# Side-chain replacements in a minibinder against NinB

The target is the recombination protein NinB from Dubosiella: MKLIGHYDRTFRDYDGNAIVSFVVPNIRHQHLLKELDPEKTYSIEVKEVKKKRSIQQNRYMWALLHEIDIAINGKPCDDWEIYIMALERAGAKCDYIAALPETEQALKENFRAIKFIKKVDLNGKEGNMYKVYIGSSKMNVKEMNLLIDAVLDIAAEVGIETDYWKEMLK

The starting design is a minibinder of 68 residues: MEDLIRRIKETEDPKEFVDLMNQLFSEAGAPFFIEYDEEAYESFSLEELRNYAEMYLKLLKTYIERYQ

A model of the two together, with the target as the first chain:
Amino acid sequence: MKLIGHYDRTFRDYDGNAIVSFVVPNIRHQHLLKELDPEKTYSIEVKEVKKKRSIQQNRYMWALLHEIDIAINGKPCDDWEIYIMALERAGAKCDYIAALPETEQALKENFRAIKFIKKVDLNGKEGNMYKVYIGSSKMNVKEMNLLIDAVLDIAAEVGIETDYWKEMLK
Amino acid sequence: MEDLIRRIKETEDPKEFVDLMNQLFSEAGAPFFIEYDEEAYESFSLEELRNYAEMYLKLLKTYIERYQ
């Protein structure tokens, strides 16, 4: 069992035991508390939340994008389309690049998202114009927070309870 | 080519950046062309410009490794 919460206080009972309380604001974690059995002995570990916040944020953001995709489509369909929507709402930086169609995989590898716009002439060859989006790993803290806020806003619009996600993405 | 890369990493002018990057693509035989959009680039911070330079140089490196 793993819970995220805030230390509240420590006090003593009549037998001199230390009673330690935590505030657990996340509904999914609160649900796990029902599994605790007073007849059992547990090992308890308290750890500070890790400083490598950006890696953890990215994992939770993609999990939430997946839930949004299912909420909209009724099944897994295309969480990348939801990611693009969030990038646009967040005002993420983008660019327009003309390239030959055979280079599309190189574009996909170097940008977080690409979008076909139109066919163009590229030095006498049939090329494509792409809109390219900067991925989260290239964003500063402000830009990443704007993206996360956009994803949370979309989640709320489609009826996903966001209290858990706000805590994990904080 | 090394001089172009150095200038790309050092330039503070978004228009010059795009021109240098497109020149580098052309000299390397890479079939990429960046459309300059003055409205988009006009407000770039230096940090944003350096981030775009790193990204486009990585794109070129990916192209060379895959197709040459």

The site centres on a target strand, D95 to A99, whose backbone pairs with binder F33 and E35. The binder's fourth helix lies against target F111 and I134 and a helical stretch from E102 to N110. Target K93, D95 and E109 add charges around this partly hydrophobic surface. Throughout, positions up to 68 belong to the binder, and every target residue mentioned is numbered 93 or higher.

All structures and changes in binding here are computed predictions, with no measurement to confirm them. Each mutant is compared with the reference, meaning the best design so far.

## Y41S/R66Q

What happens when a third-helix tyrosine shrinks and a fourth-helix arginine loses its charge?

Y41S/R66Q ranks lower and is dropped. Y41 rests against target D95 and hydrogen-bonds to it, whereas serine makes no lasting contact. Q66 still reaches target E109, but with a hydrogen bond in place of a salt bridge. Either loss could account for the decline.

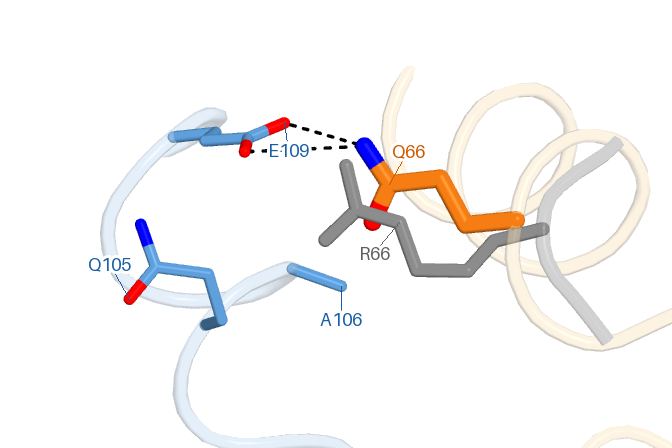
R66Q beside target Q105, A106 and E109, with the old side chain gray, the new one orange and target residues blue. These views use one predicted model apiece and draw its polar contacts as dashes; the text goes by what most predictions agree on, which may be fewer bonds.

## F33H/Y52F/R66K

How does the interface respond to replacements that keep each ring or charge?

F33H/Y52F/R66K is predicted to be neutral, so the reference stands. H33 preserves the backbone pairing with target A98, and K66 the salt bridge to E109. Lacking a hydroxyl, F52 gives up a hydrogen bond to the C94 backbone, but stays against D95 and I134 and also meets K93.

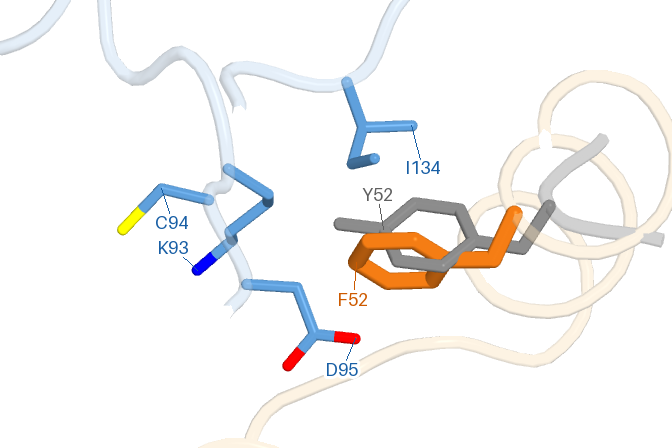
Y52F with target K93, C94, D95 and I134.

## E48Q/Y56R/L59N

What follows from placing glutamine, arginine and asparagine along the fourth helix?

E48Q/Y56R/L59N ranks far lower and is discarded. No reliable complex emerges, so only the old contacts offer clues. E48 pairs with target K93, Y56 touches D95 and F111, and L59 nestles among A106, L107, N110 and F111. Polar groups at 56 and 59 plausibly suit that largely nonpolar patch poorly.

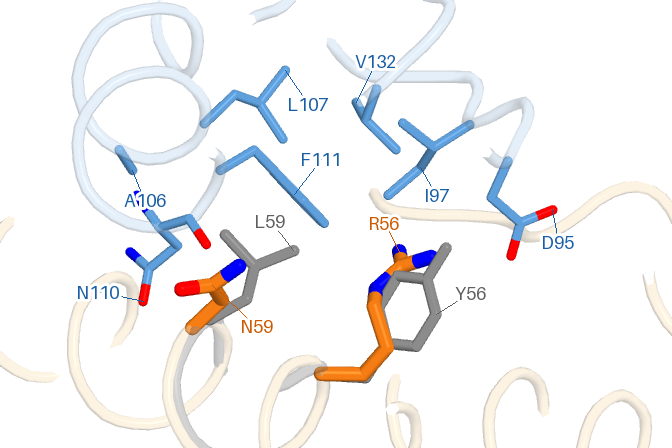
L59N and Y56R laid onto the reference pose, near target D95, L107, N110 and F111.

## Y56F

Does the hydroxyl at position 56 matter?

Y56F is predicted to be deleterious here, and the starting design remains the reference. The ring still lies against target F111, but its hydrogen bond to D95 disappears. That loss probably outweighs the packing gained elsewhere, such as binder I34 against target I97.

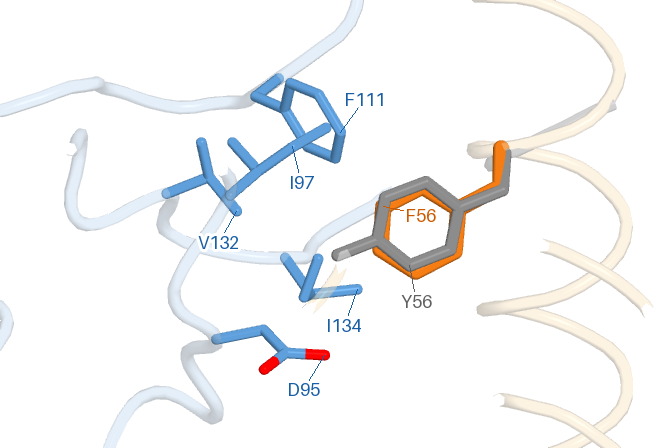
Y56F among target D95, I97, F111, V132 and I134.

## D37V/K58R

How does a loop valine fare together with a fourth-helix arginine?

D37V/K58R ranks higher and becomes the reference. D37 has no consistent partner, while valine settles against the ring of target Y96. K58 only grazes target N110, while arginine, with its longer reach, hydrogen-bonds to it. Both new contacts look useful, though their contributions cannot be separated.

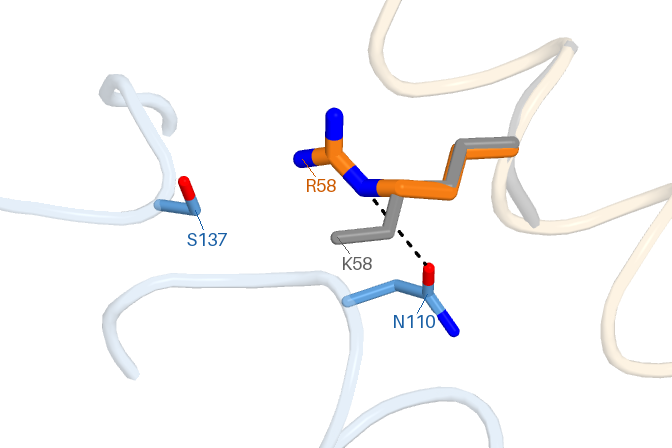
K58R near target N110 and S137.

## F44D/Y56M

What if two aromatic residues give way to aspartate and methionine?

F44D/Y56M is predicted to be strongly deleterious and is not kept. The mutant cannot be placed on the target with confidence. In the reference, loop residue F44 leans on target K93, and Y56 contacts D95 and F111. Removing both rings may strip away support, and D44 may also bring an unwelcome negative charge near D95.

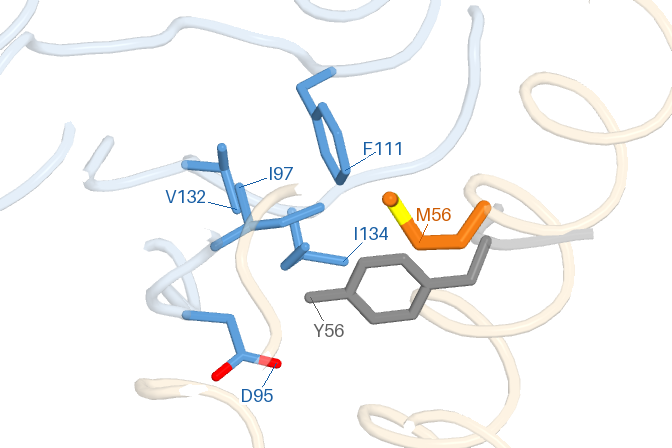
Y56M laid onto the reference pose, beside target D95, I97 and F111.

## F33R/M55Y/R58K

What comes of a strand arginine, a helix tyrosine and a return to lysine at 58?

F33R/M55Y/R58K ranks about level with the reference, which is retained. R33 keeps its backbone pairing, lies against target A98 and L122, and bonds to the D121 backbone. Y55 trades contact with F111 for a hydrogen bond to the S136 backbone, while K58 loses the bond to N110. Gains and losses may cancel.

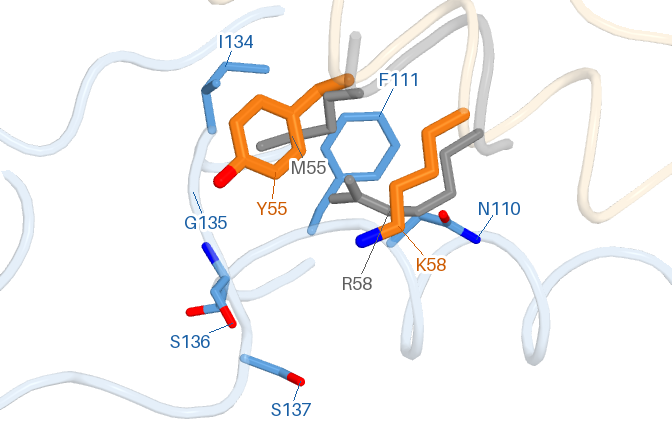
M55Y and R58K with target N110, F111, I134 and S136.

## D3E/E48T/Y56F

How does phenylalanine at 56 fare alongside replacements in the first and fourth helices?

D3E/E48T/Y56F is predicted to be beneficial, and all three replacements carry forward. Position 3 has no stable target contact before or after. T48 rests against target K93 where glutamate forms a salt bridge. F56 again loses the hydrogen bond to D95, but now fits against D95 and I97 as well as F111. Nearby, binder Y52 moves a hydrogen bond from the C94 backbone to that of K93.

Since Y56F alone ranks lower in the starting design, either its effect depends on its surroundings or the accompanying replacements outweigh its cost.

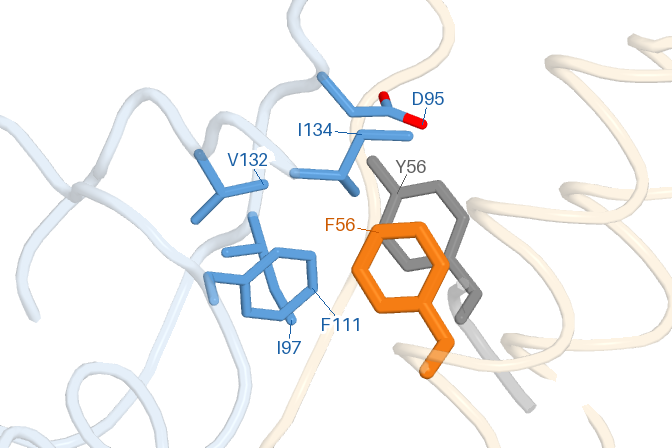
Y56F surrounded by target D95, I97, F111, V132 and I134.

## M55R

What does a charged side chain do in place of the fourth helix's methionine?

M55R ranks higher, making it the new reference. Arginine keeps methionine's contacts with target F111 and I134 and adds a hydrogen bond to the N110 backbone. Its dual character is the likely advantage: the hydrocarbon stem can cover nonpolar surface while the tip donates to a carbonyl.

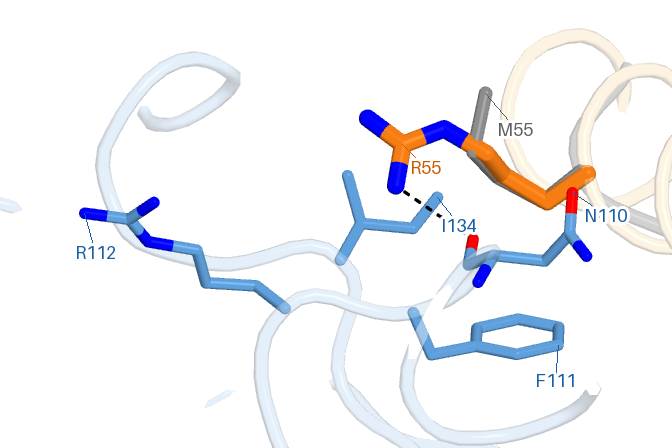
M55R against target N110, F111, R112 and I134.

## E35T

Does the side chain matter just past the binder's strand?

E35T is predicted to be neutral, and glutamate stays. Threonine loses contact with target M129 but maintains the backbone hydrogen bond to Y96. This suggests that the main chain does most of the work at position 35.

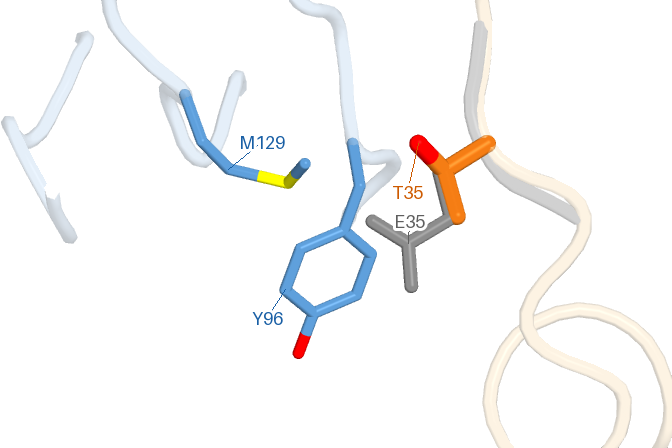
E35T next to target Y96 and M129.

## S43Y/R55H

What is the effect of rings at positions 43 and 55?

S43Y/R55H ranks far lower and is set aside. Its bound arrangement is too uncertain to read. In the reference, third-helix S43 only brushes target K93, while R55 engages N110, F111 and I134. Histidine may be too short for that role, or the bulky Y43 may crowd the interface edge.

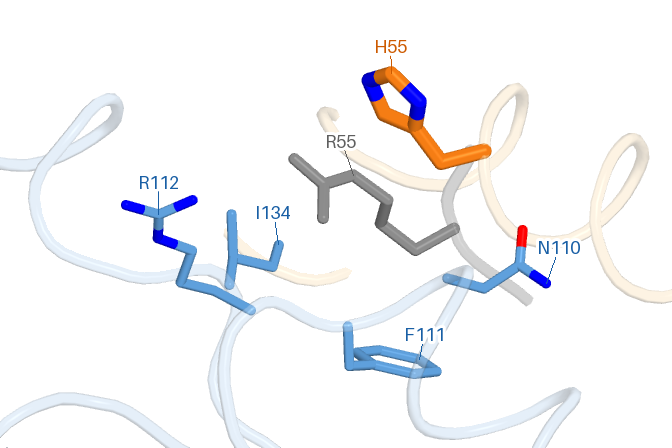
R55H laid onto the reference pose, with target N110, F111, R112 and I134.

## Y41I/F44Y

What happens when tyrosine leaves position 41 and appears at 44?

The prediction for Y41I/F44Y is strongly deleterious, leaving the reference unchanged. I41 scarcely reaches target D95, losing tyrosine's packing and hydrogen bond. Y44 forms its own bonds to D95 and the C94 backbone, yet the mutant still suffers. Together with Y41S/R66Q, this hints that Y41 is hard to replace, although neither mutant isolates it.

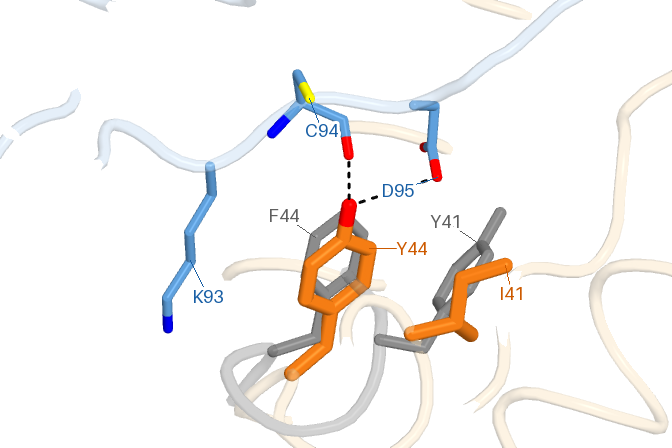
F44Y and Y41I around target K93, C94 and D95.

## F25L/F33A/F44P

How does the binder respond when three phenylalanines become smaller residues?

F25L/F33A/F44P ranks far lower and goes no further. In the second helix, L25 loses only a faint contact with target I97, and A33 still pairs with A98. P44 loses the packing against K93 and C94, the clearest interface cost. Proline's rigidity or poorer packing within the binder could also contribute.

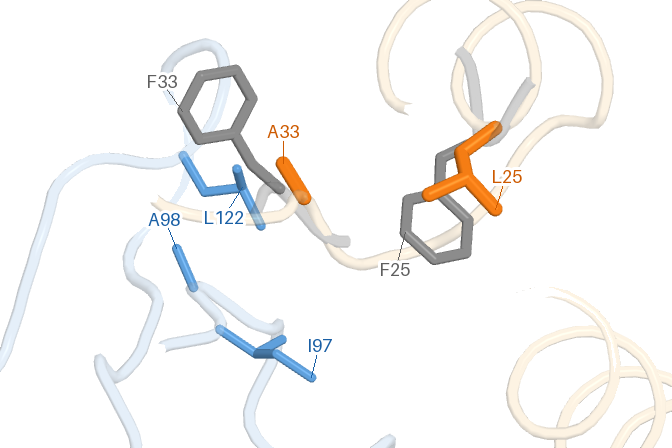
F33A and F25L near target I97, A98 and L122.

## Y63N

What does a small amide do in place of a ring late in the fourth helix?

Y63N is predicted to be strongly deleterious, so tyrosine is retained. Y63 lies against target T103, which asparagine hardly reaches. The binder also shifts: F32 parts from target T103, I34 from I97, and F44 from K93. The ring therefore seems to help seat the whole binder.

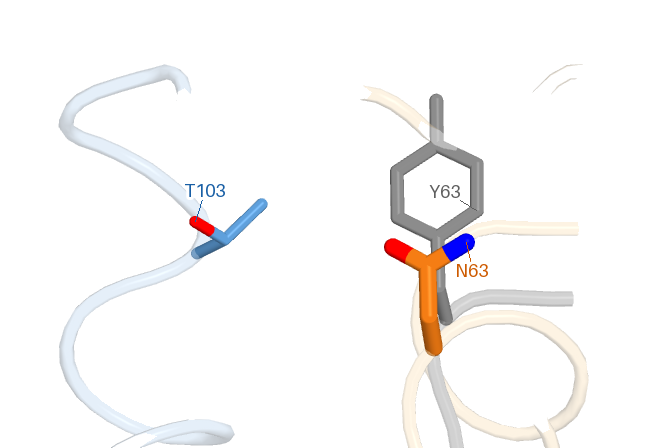
Y63N beside target T103.

## V37I/R55L

How do branched hydrophobic residues perform at 37 and 55?

V37I/R55L ranks far lower than the reference and is rejected. I37 touches target Y96 just as valine does. L55 loses the bond to the N110 backbone and only skims F111 and I134. Position 55 is thus the likelier cause, suggesting that hydrophobic character without reach is insufficient there.

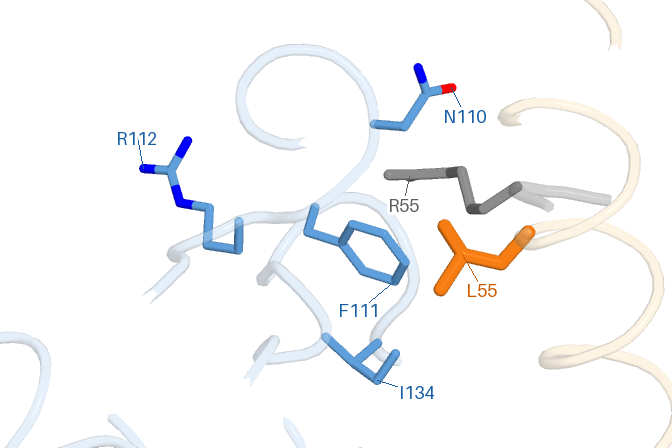
R55L with target N110, F111, R112 and I134.

## F25W/A40V/R58N

What results from enlarging two side chains and shortening another?

F25W/A40V/R58N ranks lower, and the reference holds. W25 remains marginal to target I97. Third-helix V40 gains packing against D95 and Y96, but binder V37 loses Y96 and F44 loses K93 and C94, so the added bulk may displace its neighbours. N58 also forfeits arginine's hydrogen bonds to N110.

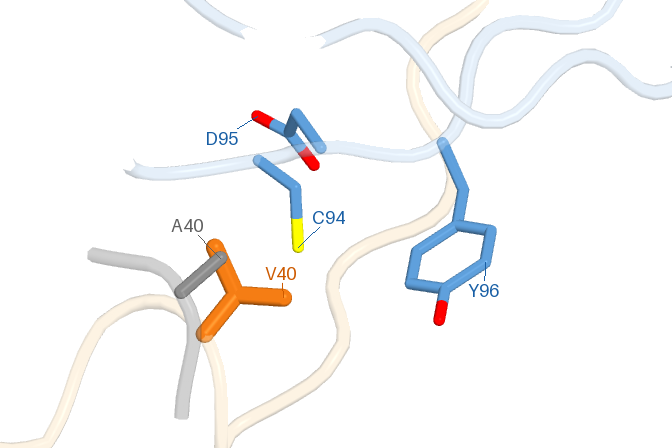
A40V alongside target C94, D95 and Y96.

## Y67L

Does the tyrosine near the binder's C-terminus matter?

Y67L is predicted to be neutral and is not adopted. Leucine loses the hydrogen bond to the backbone of target E102 and finds no steady partner. A bond at the edge of the site, where water can compete, may be worth little.

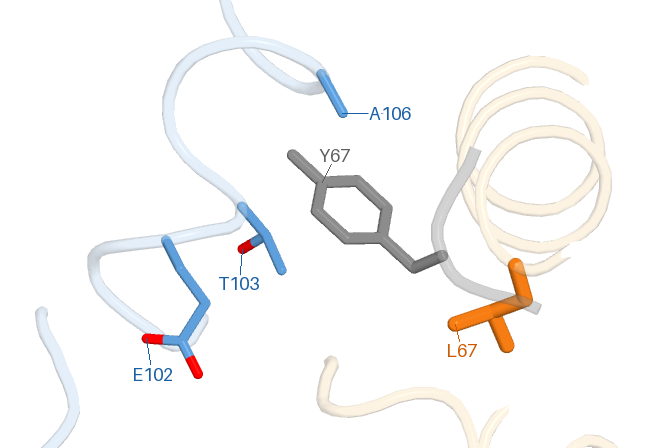
Y67L near target E102, T103 and A106.

## D3E/D37V/E48T/M55R/Y56F/K58R

Which design is best overall?

The reference established by M55R carries these six replacements, ranks far higher than the start and has a confidently predicted interface: MEELIRRIKETEDPKEFVDLMNQLFSEAGAPFFIEYVEEAYESFSLETLRNYAERFLRLLKTYIERYQ

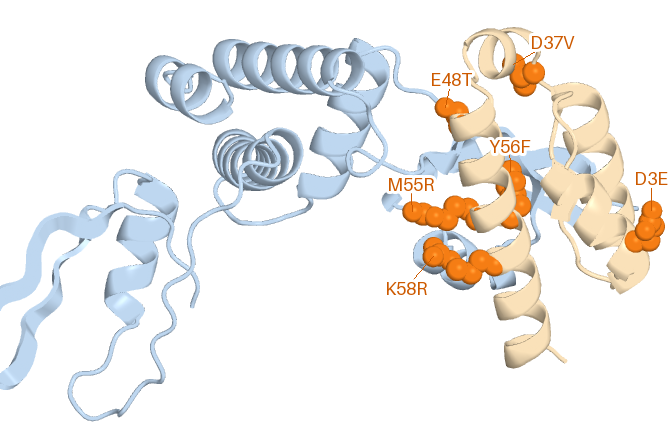
The whole final complex, with the target pale blue, the binder pale orange and side chains that differ from the start as orange spheres.

What does this target want from a binder?

The predictions favor a binder that pairs its backbone with target Y96 and A98. Positions 33 and 35 supply that pairing and tolerate some side-chain variety, while nonpolar F32, I34 and V37 cover the target strand. Around target K93 to D95, the favored arrangement is aromatic, with Y41, F44 and a ring at 52. Position 56 carries a ring against target F111, with the choice of tyrosine or phenylalanine possibly depending on context.

Along the fourth helix, the predictions favor long side chains that both pack and donate hydrogen bonds near target N110. Arginine at 55 has the clearest support, while arginine at 58, like threonine at 48, is supported only in combination. Leucine at 59 covers target A106 and L107, and tyrosine at 63 appears to steady the binder against T103.

The predictions argue against shrinking Y63 to a small polar residue. They also disfavor combinations that shorten R55 to leucine or histidine, remove the rings at 41 or 44, or put strongly polar residues at 56 and 59. The side chains at 35 and 67 appear freer to change.